Engineer: The target is a nucleotidyl transferase AbiEii toxin (type IV TA system) from Oceanospirillaceae: MADQSVIHKAITARDLAGLIASHLAAKGIEVTLVGGTCVSIYSDNFYQSDDLDFVDRSYTPGKKLKDAMSEIGFTPVGRYFEHPDSPFVVEFPSGPLSVGDDPVRNWSTLSTPLGTFTLITPEDCIKDRLAAYFHWNDRQALEQAVWVAHDQVGEYRPDEIEKWAEREGEVDKFKEFIARLKR

The starting minibinder is: MTREEYREFKIDRRVRELFRRFRRLRRRLGLPPLSPEEERAVREALRREAEEALDEYLRRRGR

Predicted complex (target, then binder):
């Protein structure tokens, strides 16, 4: 292997996401970053994740996806793709891109020196974490929602998240989120 | 989606998240990677827990 590989132990999640998403886009594979790394990005790495999760919006056959990932040195290991020099594993979870019971219809775009990628919006990241708190009483997810909301002031609509929480039947848990956010 | 598809979708996403937390904890503790067989067994246990939790949640909400 040449010493000039762009994938190395110190690569950031943002740079790796950009490299993977832009490579896949050149193959006609459209992906959106979701999950814990979105929390990391939107909380200025206060939360650290070691996974990149991409929802494949183009419904790519598994062989085509595997071949595309192998071109940039990732090989399948169980449910994940791994690269020997990557600090992150990569997964392509099944199912629709959704937050709680709602489909995701909009995404954010970020550019890096290694490429451009899409990810769920700050608002949908907060809602995703709150959905885990609502549905599973996941207090780690509540904490993550608070960290993202702190760092993303002005990038989400609190009144729309409240309306969504009412539709989910979880006004009391939403009030806990607001109380923690005000601290 | 159907009720069964909804249930499967929710459980699969939850199991994925819980498994990642488990793997990250093992790495922090310096434990070796799980074998494929061990991974499957852990995921099955997490799935049973997620199924029970979702059923309880839906029951409380009348769904």
């Amino acid at each position: 292997m040449a010493d000039q590989s762009v994938i190395h132990k110190a690569i950031t999640a943002r740079d790796l996401a950009g490299l993977i998403a832009s490579h896949l886009a050149a193959k006609g594979i459209e992906v959106t970053l979701v999950g814990g790394t979105c929390v990391s990005i939107y909380s200025d790495n206060f939360y650290q994740s070691d996974d990149l999760d991409f929802v494949d919006r183009s419904y790519t056959p598994g062989k085509k996806l595997k071949d595309a990932m192998s071109e940039i040195g990732f090989t399948p290991v169980g449910r994940y793709f791994e690269h020997p020099d990557s600090p992150f594993v990569v997964e392509f979870p099944s199912g629709p891109l959704s937050v709680g019971d709602d489909p995701v219809r909009n995404w954010s775009t970020l550019s890096t020196p290694l490429g451009t990628f899409t990810l769920i919006t700050p608002e949908d990241c907060i809602k995703d974490r709150l959905a885990a708190y609502f549905h599973w009483n996941d207090r780690q997810a509540l904490e993550q929602a608070v960290w993202v909301a702190h760092d993303q002031v002005g990038e989400y609509r609190p009144d729309e998240i409240e309306k969504w929480a009412e539709r989910e039947g979880e006004v009391d848990k939403f009030k806990e989120f607001i109380a923690r956010l005000k601290r | 989606m159907t009720r069964e598809e909804y249930r499967e979708f929710k459980i699969d996403r939850r199991v994925r998240e819980l498994f990642r937390r488990f793997r990250r904890l093992r790495r922090r503790l310096g434990l070796p990677p799980l074998s494929p067989e061990e991974e499957r067994a852990v995921r099955e246990a997490l799935r049973r827990e997620a199924e029970e939790a979702l059923d309880e949640y839906l029951r409380r909400r009348g769904r």

Where do they meet?

Analyst: The binder's arginine-rich first helix faces target Asp50, Asp51, Asp53, Glu91, Asp128 and Asp138, and the loop from Pro93 to Asp101. Its second helix lies against target Phe134, His135 and Trp136. All structures and binding outcomes here are computed, with no experiment behind them.

Engineer: What does L54Y do, in the second helix?

Analyst: Predicted binding is unchanged. Tyrosine rests against target Trp136 as leucine does, while binder Ala50 loses its contact with that ring. The parent sequence keeps Leu54.

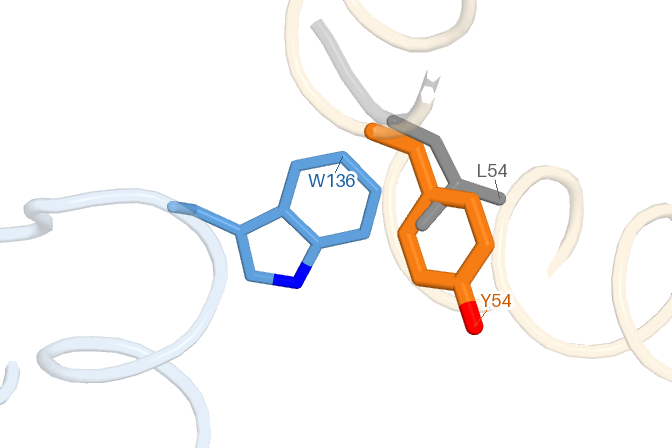
L54Y beside target Trp136, with the old side chain gray, the new one orange and target residues blue. The close-ups each come from a single predicted structure, whose polar contacts are dashed; the discussion ignores those that don't recur across predictions.

Engineer: And R21H, in the first helix?

Analyst: Predicted affinity falls sharply, so Arg21 stays. Arginine forms a salt bridge with target Asp138 and touches Gln140, though it sits near the like-charged Arg129. The shorter histidine holds no lasting contact, and binder Tyr6 also lets go of target Asp101. These losses alone may not explain so large a drop.

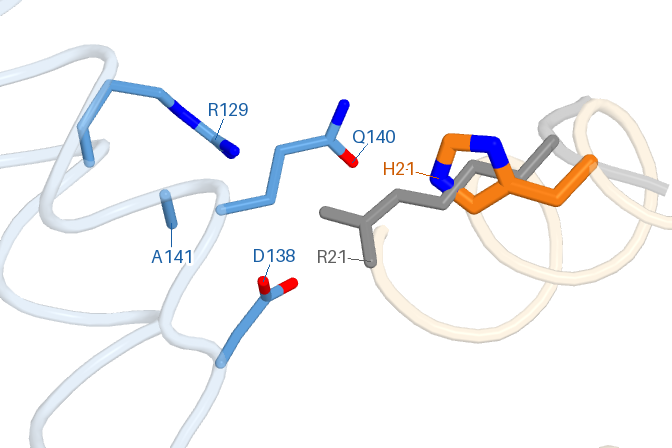
R21H with target Arg129, Asp138, Gln140 and Ala141.

Engineer: How does Y6L fare?

Analyst: It outperforms in silico and becomes the parent sequence. Leucine still lies against target Asp101, without tyrosine's hydrogen bond. Binder Lys10 trades a hydrogen bond to target His135 for contact with Gly100, binder Ala50 swaps packing on Trp136 for a backbone hydrogen bond, and binder Leu54 reaches His135. The smaller residue may let both helices settle better, despite a lost bridge from binder Asp12 to target Arg79.

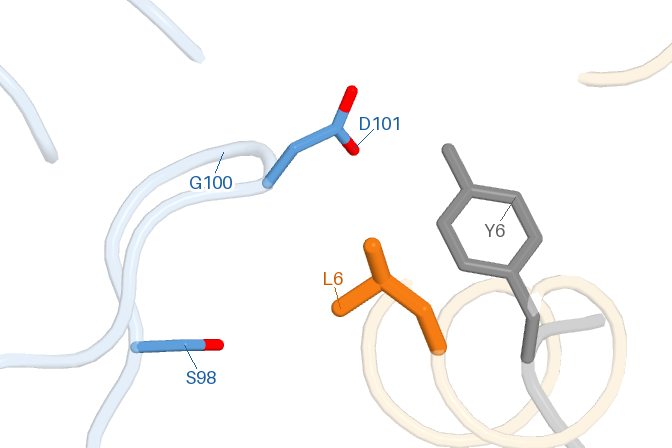
Y6L with target Ser98, Gly100 and Asp101.

Engineer: What about R43L, in the second helix?

Analyst: Predicted affinity holds level, and the mutation is left behind. Arg43 hydrogen-bonds to target Tyr80 but presses against the positive Arg79. Leucine engages neither, so relief from repulsion may offset the lost bond.

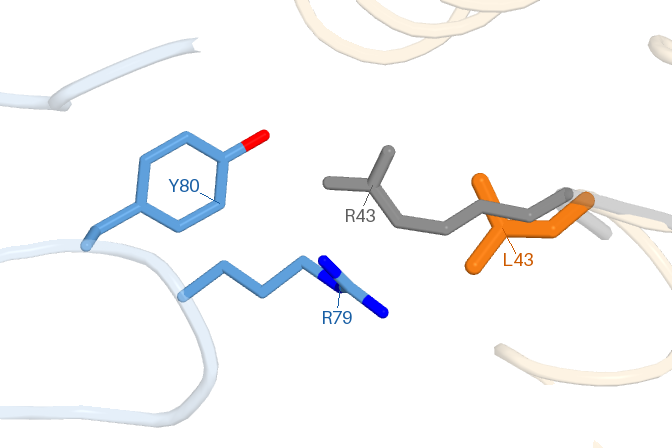
R43L with target Arg79 and Tyr80.

Engineer: Back in the first helix, F9V?

Analyst: Predicted binding is about the same, so Phe9 remains. Its ring covers target Gly95 and Pro96, where valine makes no stable contact. Binder Arg13 gains a hydrogen bond to the Pro96 backbone and loses its bridge to Asp128. The ring appears dispensable.

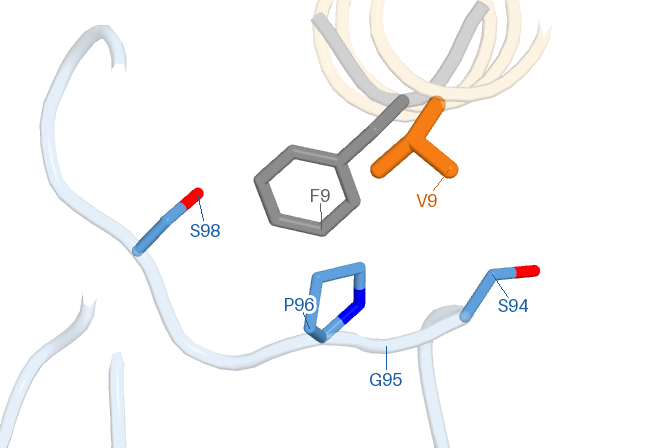
F9V with target Ser94, Gly95, Pro96 and Ser98.

Engineer: What happens with R23M?

Analyst: The variant ties with the parent sequence in silico and is not adopted. Methionine gives up arginine's salt bridge to target Asp51 and its packing and hydrogen bond with Tyr80. Binder Arg20 also pairs with Asp51, which may make Arg23 redundant.

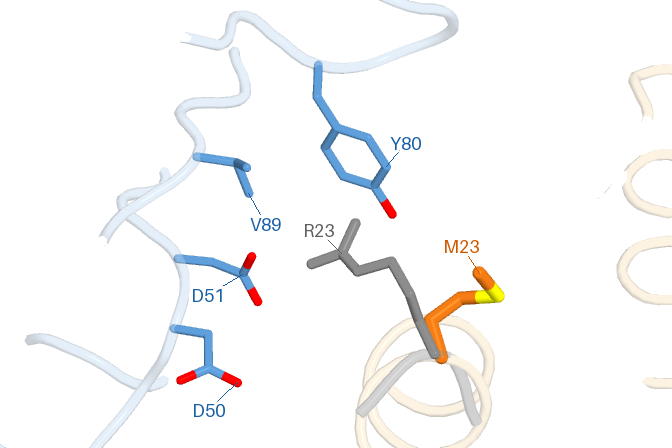
R23M with target Asp50, Asp51, Tyr80 and Val89.

Engineer: Position 21 again, with R21N?

Analyst: Predicted affinity hardly moves, and Arg21 is retained. Asparagine loses the bridge to target Asp138 and only grazes Gln140. That bridge therefore seems inessential, and its loss cannot by itself explain the histidine result, although that variant still had Tyr6.

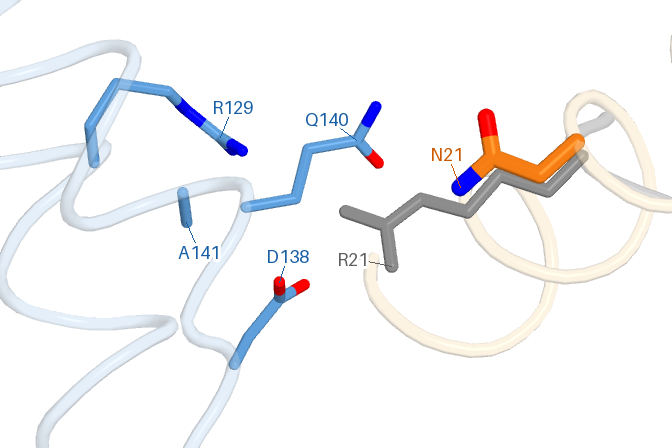
R21N with target Arg129, Asp138, Gln140 and Ala141.

Engineer: And K10N?

Analyst: No stronger or weaker binding is expected, so Lys10 stays. Lysine bridges to target Asp101 and lies against Gly100 and His135, whereas asparagine merely brushes Gly100, Asp101 and Trp136. This charge pair seems to add little.

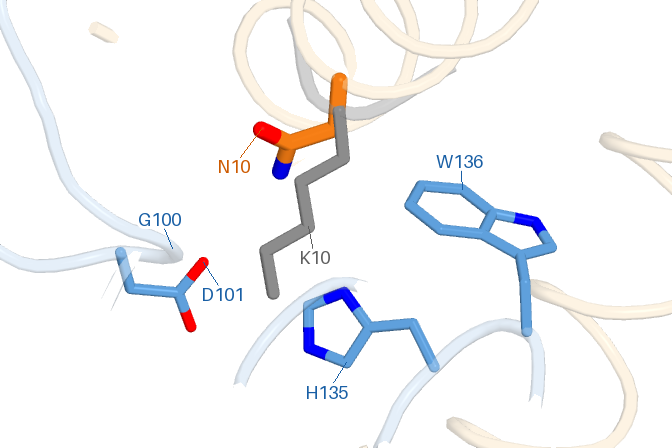
K10N with target Gly100, Asp101, His135 and Trp136.

Engineer: What comes of A53G, in the second helix?

Analyst: Predicted binding is improved, and Gly53 joins Leu6 in the parent sequence. Alanine and glycine both only skim target His135 and Trp136, so the contacts don't explain the gain. Glycine usually destabilizes a helix, but removing a methyl group might ease the fit beside those rings.

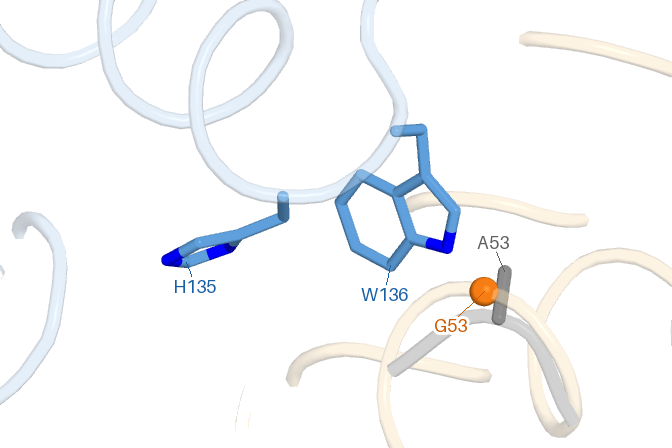
A53G with target His135 and Trp136.

Engineer: How about R14M, R20Y and Y57K together?

Analyst: This is expected to be a much weaker binder, and all three are discarded. The variant cannot be placed reliably on the target, so only the old contacts are informative. Arg14 lies on target Trp136 and bridges to Asp138. Arg20 pairs with target Asp51, Asp53 and Glu91. Tyr57 rests on target Phe134, His135 and Glu170 and hydrogen-bonds to Glu168. Removing two charged anchors and an aromatic ring plausibly costs too much, but no single mutation can be blamed.

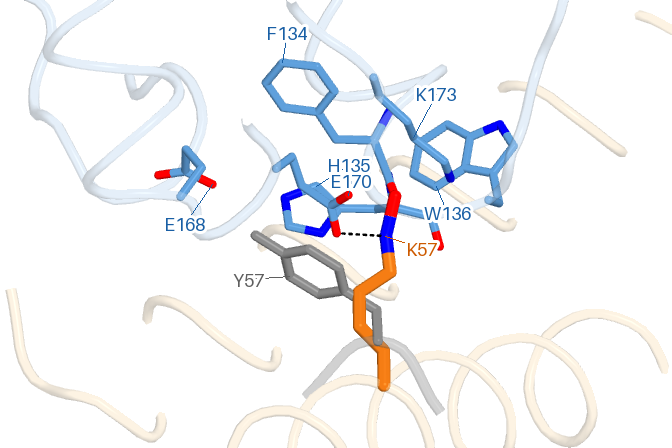
Y57K with target Phe134, His135, Trp136, Glu168, Glu170 and Lys173.

Engineer: And R14Y alone?

Analyst: Predicted binding is unchanged, leaving Arg14 in place. Tyrosine keeps the packing on target Trp136 and Asp138, adds Ala132, and replaces the salt bridge with a hydrogen bond to Asp138. A large hydrogen-bond donor apparently serves here without a charge.

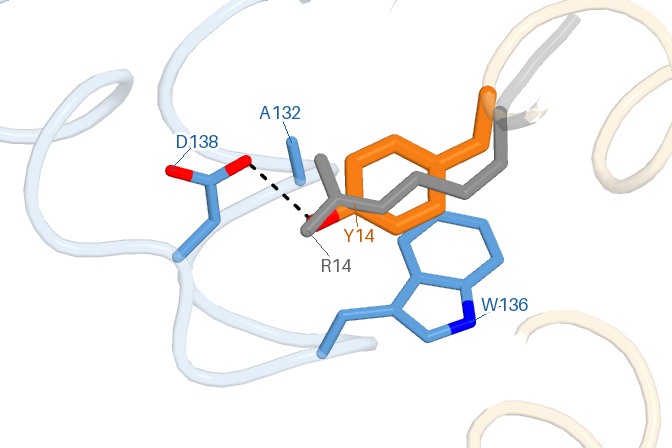
R14Y with target Ala132, Trp136 and Asp138.

Engineer: What does R24K do, further along that helix?

Analyst: It performs on a par in silico and is not carried forward. Arginine bridges to target Asp50, while lysine hydrogen-bonds to the Gln48 backbone instead. One polar contact seems to substitute for the other.

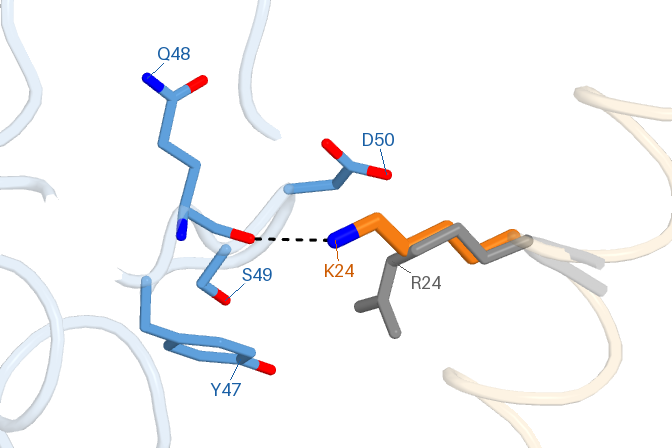
R24K with target Tyr47, Gln48, Ser49 and Asp50.

Engineer: What about combining F9L, A50S and L54Y?

Analyst: Predicted affinity rises, and all three enter the parent sequence. Phe9 by now only grazes target Pro96, whereas leucine sits against Ser94 and Gly95. Ser50 keeps alanine's backbone hydrogen bond to target Trp136, and Tyr54 keeps leucine's packing on His135 and Trp136. Binder Lys10 gives up its Asp101 bridge and His135 contact for hydrogen bonds to target Ser98 and Gly100. A closer fit along that loop may help, but the credit is shared, and L54Y alone was neutral earlier.

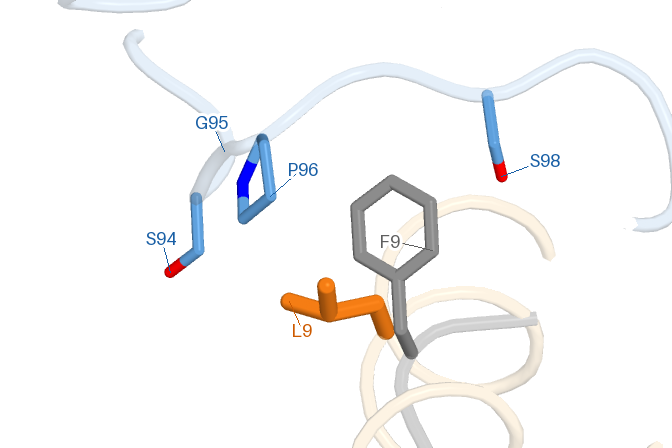
F9L with target Ser94, Gly95, Pro96 and Ser98.

Engineer: And R14H, R24K and Y57M together?

Analyst: The variant underperforms in silico, so the parent sequence stands. His14 keeps the packing on target Trp136 and Asp138 but loses the salt bridge. Lys24 exchanges bridges to target Asp50 and Asp51 for the Gln48 backbone. Met57 touches only target His135, losing Phe134, Glu170 and the hydrogen bonds to Glu168. Binder Leu9 also leaves the loop. Since R24K alone was neutral earlier, positions 14 and 57 are likelier causes, though neither is isolated.

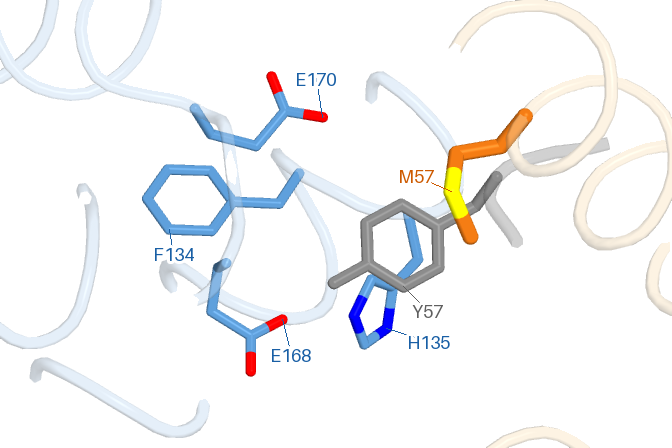
Y57M with target Phe134, His135, Glu168 and Glu170.

Engineer: What is the effect of S50I?

Analyst: Predicted binding is reduced, and Ser50 stays. Isoleucine preserves the backbone hydrogen bond to target Trp136 and adds packing against it. However, binder Leu9 loses target Gly95, and binder Lys10 loses its hydrogen bonds to Ser98, returning to Asp101. The branched side chain may nudge the binder away from that loop, where alanine and serine leave room.

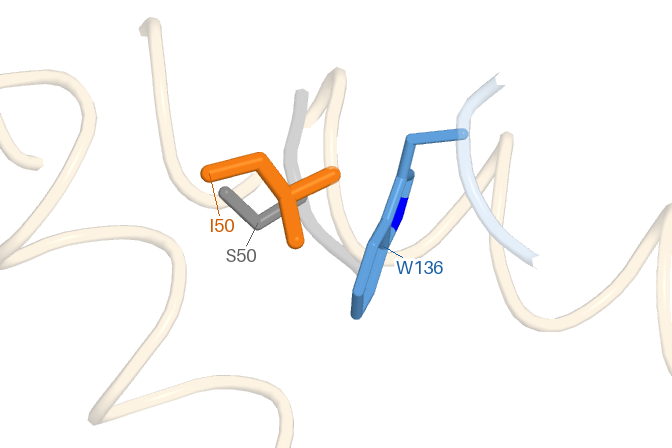
S50I with target Trp136.

Engineer: Which design is best overall?

Analyst: The one carrying Y6L, F9L, A50S, A53G and L54Y, which is expected to be a far stronger binder than the start and has a confidently modelled interface: MTREELRELKIDRRVRELFRRFRRLRRRLGLPPLSPEEERAVREALRRESEEGYDEYLRRRGR

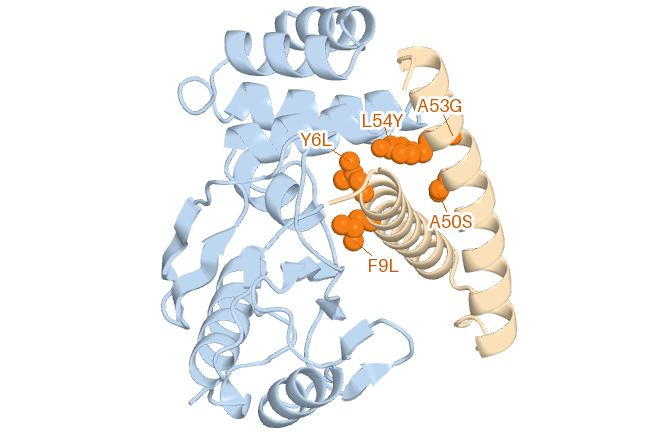
The final complex, with the target pale blue, the binder pale orange and side chains that differ from the start as orange spheres.

Engineer: So what does this target want from a binder?

Analyst: The predictions favor a positive first helix facing the target's acidic residues, with binder Arg20 at Asp51, Asp53 and Glu91, and Arg13 at Asp128, though neither was changed alone. Binder position 14 suits arginine or tyrosine, which can cover target Trp136 and bond to Asp138. Along the target's Ser94 to Asp101 loop, they favor leucine at binder position 6 and, as part of a combination, at 9.

On the second helix, they favor small residues at 50 and 53 beside target Trp136, leucine or tyrosine at 54, and probably tyrosine at 57 to span target Phe134, His135 and Glu168. Individual charges at binder positions 10, 21, 23 and 43 look expendable. The predictions argue against histidine at 21, isoleucine at 50, and replacing Arg14 and Tyr57 together.